# Mutating an antibody Fv against a lumazine-binding protein

The target is a lumazine-binding protein from Desulforamulus aeronauticus: MLILGLDLLIFQLGPNTYEKYILRKHIEKVMFVCNNYSWENYSGKEGMEFFSKDMQRILYLNDIKYNIQYIKENKVISKGYIDRINDIKTDGKKAQISLVSRRIITDIKSTADFKTLMVISLYKENNKWIIDNIIFSKKEVL

The starting Fv, with heavy chain (HC) and light chain (LC) each numbered sequentially: VH: QVQLQQSGPELVRPGASVKMSCKASGYTFTDYMMHWVKQRPGQALEWIGMILILLDSITLNQKFRGKATLNVDKSSNTAYMQLSSLTSEDSAVYYCARADEPIDYWGQGTTLTVSS VL: DIQMTQSPASLSASVGETVTITCRASENIGRYLTWYQQKQGKSPQLLVYNANNLREGVPSRFSGSGSGTQFSLKINSLQPEDFGGYFCQHHKRSPWTFGGGTKLEVK

Computed backbone of the complex, before any changes:
């Protein structure tokens, strides 16, 4: 029976395999929503539902507040990709994801293409994964 | 000139609800956070919560969950706080306060008296 | 929740004296600590933000210092208008919390 076979496969891959799959799909969605935008429709609200309230405040104060006008004035376009996911650790309530993102940012003057290592901390609340911290490493300019 | 004008004093019975207002002027309302703070004599001030107005994001102190409801009206540059199921412990001065990062301007306060 | 312990709760001093008020945080809050003055019956007013930045218009006799868990507000050469209430507040993470306050009275 097909359903029984899928259950056995998940069981054989070890604990938290299903939750790691969910986390992978979740972070793919987060990175897509947050890192793909155009000056024409950027609002600063994109993807904020993925973050804790404290993280939303920090992002607002250090990034969004200053960037809305800059993005529009300089006609910024951002294209974002996950280059690779290095690791997903979880106990089913908390998680940490290590990944490399790539961004191509174009404005009226130039185009920048770079990779960044990100370490993302998450917790589960009301059956949803919420980002509570992000640590960035040094950019690798391409 | 930055100004936060709060609504007048309230005298209410236990079990009632009250809605307070805080009208902002002299700055771009959506560029700042709006906080609410409770002050009772002889006690430390208590942070009730705040609204990130640009993002429509409300953060409420868990102590005030079910007690306080925060709202804004962007068209009138006015913040509102509703307090429900009032008891004598809710008698206090309530401030609205603007913040860039720290709170930098406070309203004049609204005195709430809950009396049987 | 991060707890703020402020001391002293009350302080008597004469005009011309120098006083120091302290706040201690229950965990590392970096420099996310701000000081307010509140005269009796009045709204609080910002004095020093982010540990050591003096608000424009506040006299230079006020100064803030500290980081991590220990913070101080110093008032040099007290003036008559400096008597009143003082409190600290952290803004590191929710919920924001306040010190218990210090009442500075004329001796």
């Amino acid at each position: 029976m097909l359903i029984l076979g899928l259950d056995l496969l998940i069981f054989q891959l070890g604990p938290n395999t299903y939750e790691k799959y969910i986390l992978r799909k979740h972070i793919e969605k987060v990175m897509f929503v947050c890192n793909n935008y155009s000056w024409e429709n950027y609002s600063g609200k994109e993807g904020m539902e993925f973050f804790s309230k404290d993280m939303q405040r920090i992002l607002y104060l250090n990034d969004i507040k200053y960037n809305i006008q800059y993005i529009k004035e300089n006609k910024v376009i951002s294209k974002g990709y996950i280059d690779r996911i290095n690791d997903i650790k979880t106990d089913g309530k908390k998680a940490q994801i290590s990944l490399v993102s790539r961004r191509i940012i174009t404005d009226i003057k130039s185009t920048a293409d770079f990779k960044t290592l990100m370490v993302i901390s998450l917790y589960k609340e009301n059956n949803k994964w919420i980002i509570d911290n992000i640590i960035f490493s040094k950019k690798e300019v391409l | 000139q930055v100004q936060l004008q709060q609504s007048g004093p309230e005298l209410v019975r236990p079990g009632a609800s009250v809605k307070m207002s805080c009208k902002a002027s002299g700055y771009t309302f959506t560029d700042y956070m709006m906080h609410w703070v409770k002050q009772r004599p002889g006690q430390a001030l208590e942070w009730i919560g705040m609204i990130l107005i640009l993002l429509d994001s409300i953060t409420l102190n868990q102590k005030f969950r079910g007690k306080a409801t925060l709202n804004v009206d962007k068209s009138s540059n006015t913040a509102y706080m509703q307090l429900s199921s009032l008891t004598s412990e809710d008698s206090a001065v309530y401030y609205c306060a603007r913040a860039d990062e720290p709170i930098d301007y406070w309203g004049q306060g609204t005195t709430l008296t809950v009396s049987s | 929740d991060i707890q703020m312990t402020q001391s002293p709760a009350s302080l008597s001093a004469s005009v011309g004296e120098t006083v120091t008020i302290t706040c201690r945080a229950s965990e590392n809050i970096g420099r996310y600590l701000t000081w307010y003055q509140q005269k009796q019956g009045k709204s609080p007013q910002l004095l020093v933000y982010n540990a050591n930045n003096l608000r424009e218009g506040v006299p230079s006799r006020f100064s803030g210092s500290g980081s991590g868990t220990q913070f101080s507000l110093k008032i040099n050469s007290l003036q008559p208008e400096d008597f009143g209430g003082y409190f600290c507040q952290h803004h590191k993470r929710s919920p924001w919390t306040f010190g218990g306050g210090t009442k500075l009275e004329v001796k």

All structures and binding outcomes here are computed predictions, not assay measurements.

## Step 1: HC Glu101 to Lys

HC Glu101, in CDR-H3, rests against the target's Leu61. Reversing its charge with Lys is predicted to weaken binding greatly, so the starting design remains the reference, the best so far. Lys still touches Leu61, which suggests that the problem is added positive charge facing a site rich in Lys and Arg.

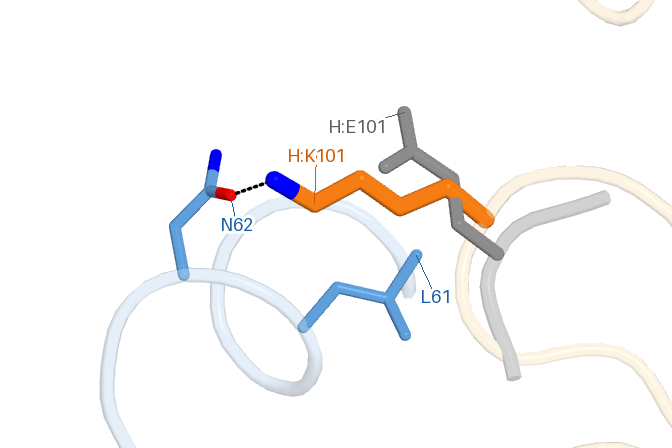
HC Glu101 to Lys near target Leu61 and Asn62, with the old side chain gray, the new one orange and target residues blue. These views use one predicted model apiece and draw its polar contacts as dashes; the text follows the consensus of the predictions, so the two can differ.

## Step 2: HC Leu52 to Phe

HC Leu52, in CDR-H2, nestles among target Gln56, Arg57 and Tyr60. With Phe here, the design is predicted to bind far worse, and Leu stays. The mutant cannot be placed reliably on the target, but the ring may be too bulky for this space.

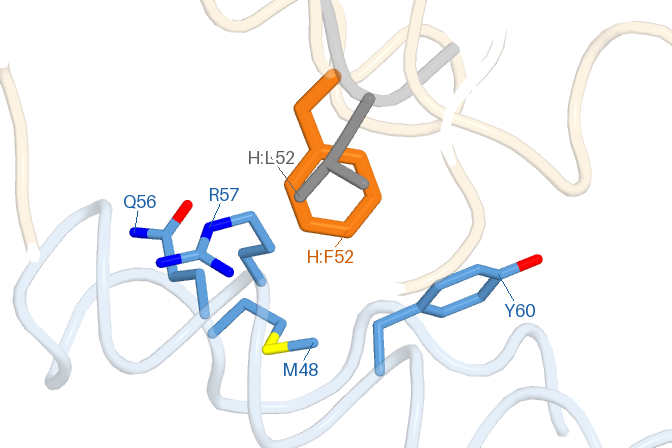
HC Leu52 to Phe, with target Met48, Gln56, Arg57 and Tyr60.

## Step 3: HC Thr59 to Asp

Further along CDR-H2, HC Thr59 lies against target Lys53. Asp is predicted to strengthen binding, and this design becomes the reference.

Asp keeps the Lys53 contact, although it sits near the target's negative Asp54. Elsewhere, HC Leu55 reaches target Ile64, and LC Ser94 loses a hydrogen bond to Asp54. Attraction to Lys53 plausibly outweighs repulsion between the two acids.

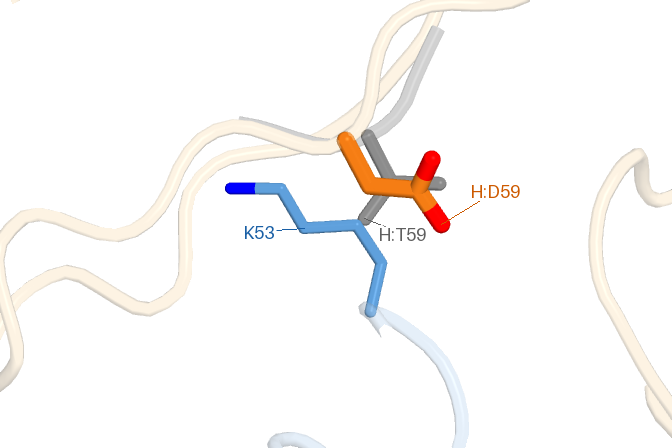
HC Thr59 to Asp beside target Lys53.

## Step 4: HC Tyr32 to Leu

HC Tyr32, in CDR-H1, only grazes target Tyr60. Leu is expected to neither help nor hurt, so the reference stands. It brushes target Tyr60 and Lys65, while HC Leu52 loses contact with target Arg57. The aromatic ring at position 32 seems to contribute little.

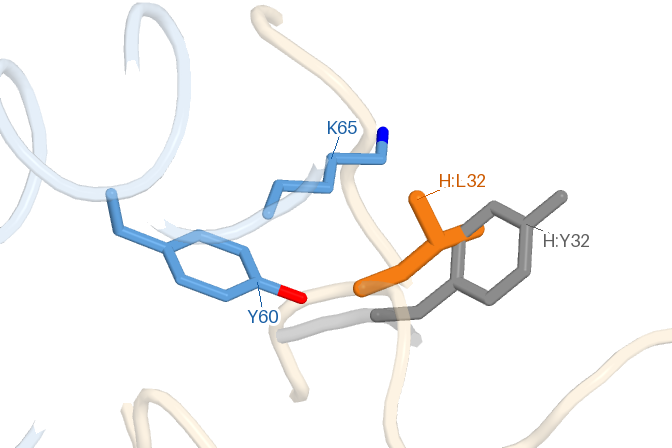
HC Tyr32 to Leu, with target Tyr60 and Lys65.

## Step 5: HC Glu101 to Tyr

This mutation replaces the acid lying against target Leu61 with a neutral aromatic. It is expected to hurt badly and is dropped. Tyr touches Leu61 too, so the contacts don't explain the result. Both Tyr and Lys remove a negative charge, which may matter at longer range.

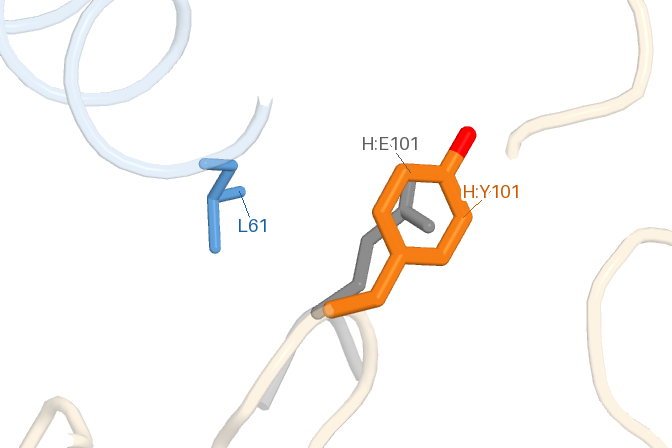
HC Glu101 to Tyr next to target Leu61.

## Step 6: HC Asp100 to Phe

In CDR-H3, HC Asp100 forms a salt bridge with target Lys65. Phe is predicted to weaken binding sharply, and Asp is retained. No dependable structure emerges, but Phe cannot pair with Lys as an acid does, making the lost bridge a likely cause.

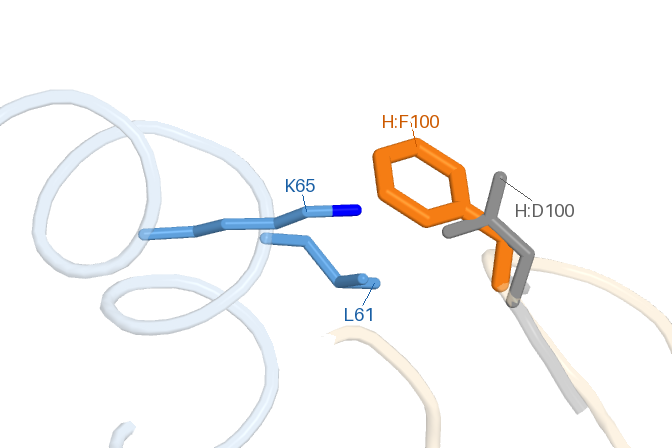
HC Asp100 to Phe, with target Leu61 and Lys65.

## Step 7: HC Asp59 to Glu

HC Asp59 touches target Lys53, close to Asp54, and Glu offers the same charge on a side chain one carbon longer. The mutant is predicted to bind much worse, leaving the reference unchanged. Its contacts are uncertain, but the comparison suggests that length matters here even when charge is preserved.

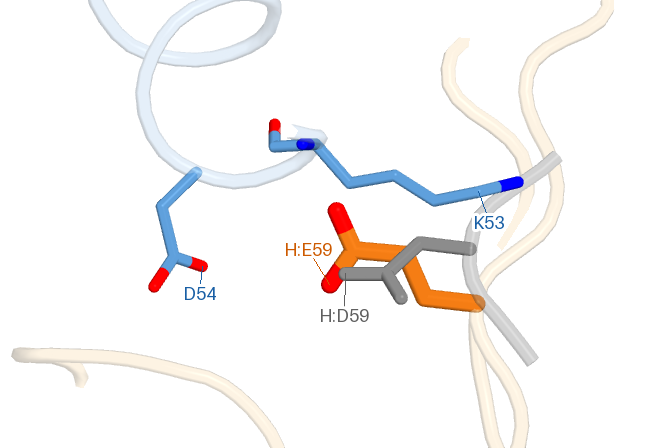
HC Asp59 to Glu near target Lys53 and Asp54.

## Step 8: HC Leu54 to Tyr

HC Leu54, in CDR-H2, leans on target Tyr60 and Ile68. The Tyr version is predicted to bind better and takes over as the reference, carrying HC Asp59 with it.

Tyr keeps both contacts and extends to target Ser43 and Lys45. It hydrogen bonds to the Ser43 backbone, while its own backbone bonds to Lys45. HC Asp31 also gains packing and a backbone hydrogen bond with target Lys65. In exchange, HC Leu52 lets go of target Gln56, and HC Leu55 of Tyr60 and Ile64. The gain probably comes from a ring that covers the hydrophobic patch while delivering a hydroxyl to its polar rim.

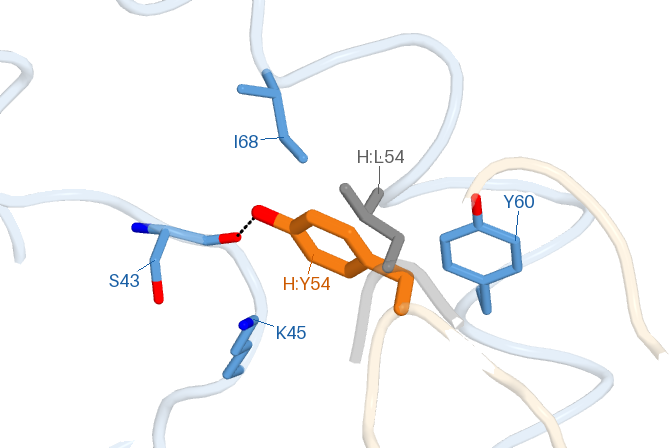
HC Leu54 to Tyr among target Ser43, Lys45, Tyr60 and Ile68.

## Step 9: HC Thr30 to Asn

In the reference, the backbone of HC Thr30 in CDR-H1 hydrogen bonds to target Tyr60. Asn is predicted to leave binding about the same and is not adopted. It only skims Tyr60, and HC Asp31 stops packing against target Lys65, so neither lost interaction appears essential.

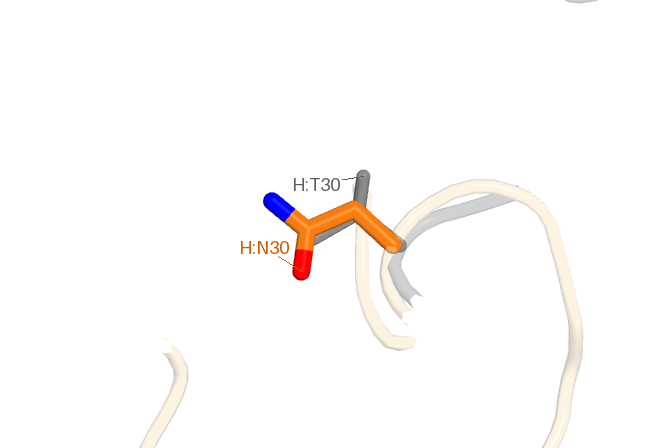
HC Thr30 to Asn, with no target residue close enough to draw.

## Step 10: HC Asp59 to Tyr

Here a large aromatic replaces the short acid beside target Lys53 and Asp54. The mutation is expected to hurt severely, so Asp stays.

Tyr touches Lys53 and hydrogen bonds to its backbone, and HC Leu55 picks up target Gln56. However, HC Met50 loses target Arg57, and HC Ser57 loses its bond to Lys53. Together with the Glu result, this suggests that position 59 has little room for larger side chains.

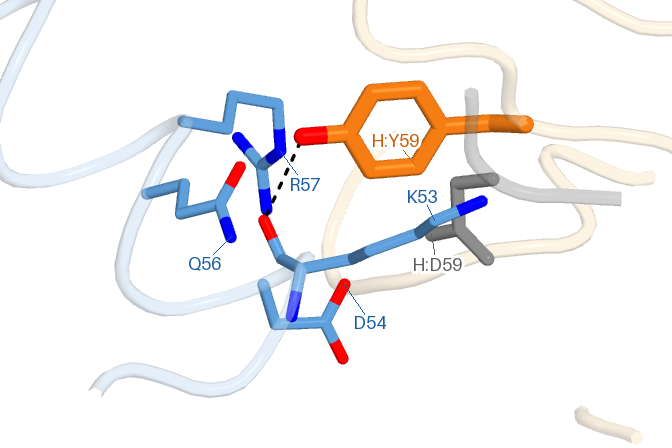
HC Asp59 to Tyr, with target Lys53, Asp54, Gln56 and Arg57.

## Step 11: HC Tyr32 to Asp

HC Tyr32 now makes glancing contact with target Lys65. With Asp, the design is predicted to bind about equally well, and the reference keeps Tyr.

Asp forms a salt bridge with Lys65, but HC Asp31 loses both its contacts with that residue, and HC Ser57 loses its bond to target Lys53. The gain and losses may simply cancel.

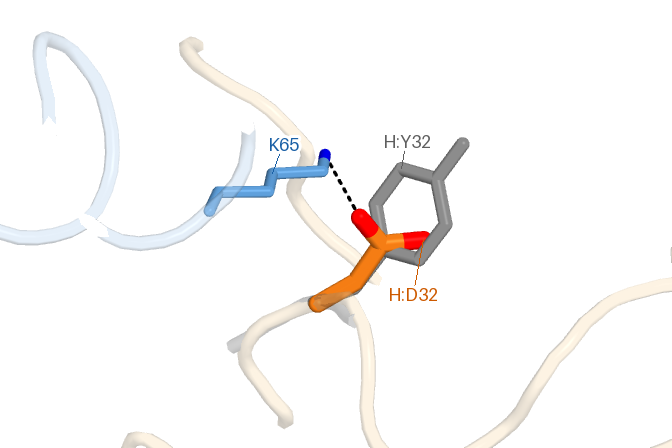
HC Tyr32 to Asp beside target Lys65.

## Step 12: HC Tyr54 to Asp

HC Tyr54 spans target Ser43, Lys45, Tyr60 and Ile68. Substituting Asp is predicted to weaken binding, so Tyr remains.

Asp touches only Tyr60, to which it hydrogen bonds. HC Leu55 regains contact with Tyr60, while HC Asp31 loses its backbone bond there. A small acid probably cannot replace the ring's broad coverage.

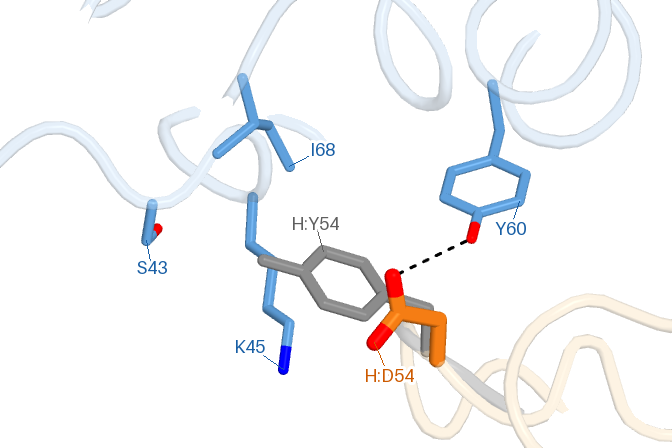
HC Tyr54 to Asp, with target Ser43, Lys45, Tyr60 and Ile68.

## Step 13: HC Ser57 to Glu

HC Ser57, in CDR-H2, hydrogen bonds to target Lys53 and Gln56. The Glu mutant is predicted to bind far worse and is set aside. Glu makes a salt bridge with Lys53 but merely rests against Gln56. A compact hydroxyl serving two partners may fit better than a long acid that is costly to pull out of water.

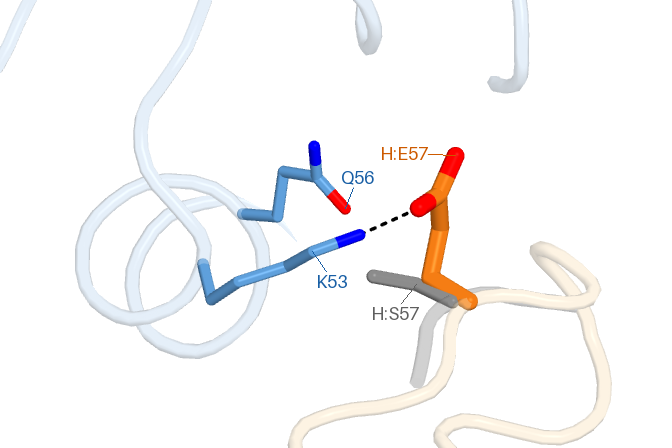
HC Ser57 to Glu near target Lys53 and Gln56.

## Step 14: HC Thr30 to Ile

This mutation makes HC Thr30, whose backbone bonds to target Tyr60, hydrophobic. It is expected to make little difference, and the reference holds. Ile just brushes Tyr60, HC Asp31 loses its packing with target Lys65, and HC Ser57 loses its bond to target Lys53. With both Asn and Ile tolerated, this side chain looks peripheral.

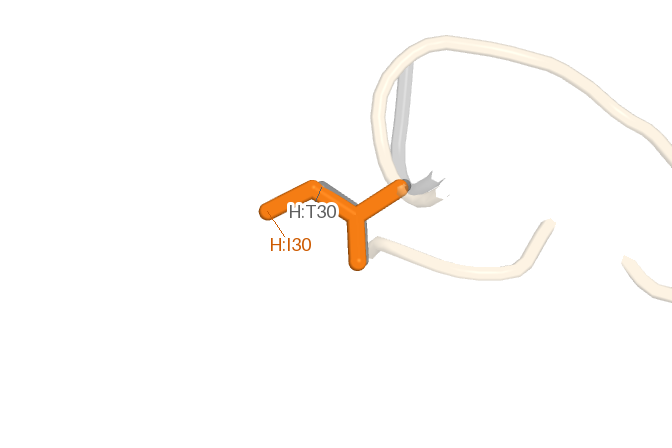
HC Thr30 to Ile, with no target residue within drawing range.

## The final design: HC Thr59 to Asp and HC Leu54 to Tyr

The best design carries the mutations from steps 3 and 8: VH: QVQLQQSGPELVRPGASVKMSCKASGYTFTDYMMHWVKQRPGQALEWIGMILIYLDSIDLNQKFRGKATLNVDKSSNTAYMQLSSLTSEDSAVYYCARADEPIDYWGQGTTLTVSS VL: DIQMTQSPASLSASVGETVTITCRASENIGRYLTWYQQKQGKSPQLLVYNANNLREGVPSRFSGSGSGTQFSLKINSLQPEDFGGYFCQHHKRSPWTFGGGTKLEVK

It is predicted to bind far better than the starting Fv, and its interface is modelled with confidence.

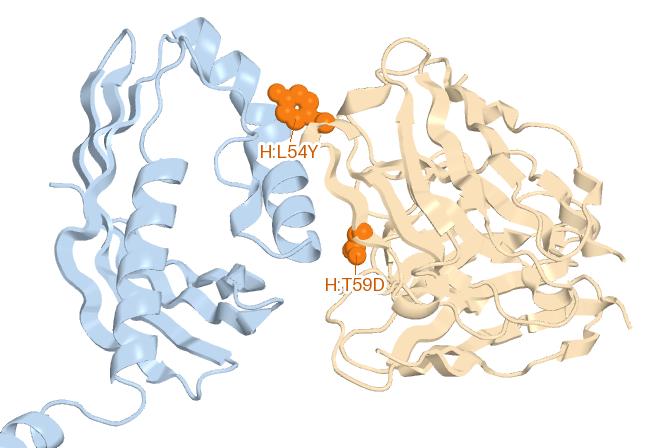
The final complex, with the target pale blue, the binder pale orange and the mutated side chains as orange spheres.

## What this target wants

The predictions favor an interface led by CDR-H2, with Tyr at HC 54 covering the target from Ser43 and Lys45 across to Tyr60 and Ile68. Nearby they favor more compact residues: aliphatic Leu at HC 52, hydrogen-bonding Ser at HC 57 and a short Asp at HC 59 beside target Lys53. In CDR-H3, they favor keeping both acids, HC Asp100, which pairs with target Lys65, and HC Glu101.

HC Met33, HC Met50 and LC Trp96 pack against target Arg57 in the final model, though their importance is untested. HC 30 and 32 tolerate the mutations tried without predicted gain.

The predictions argue against extra bulk at HC 52, 57 or 59, a small acid at HC 54, and replacing either CDR-H3 acid. Even on this lysine-rich surface, a new salt bridge is no guarantee of stronger predicted binding.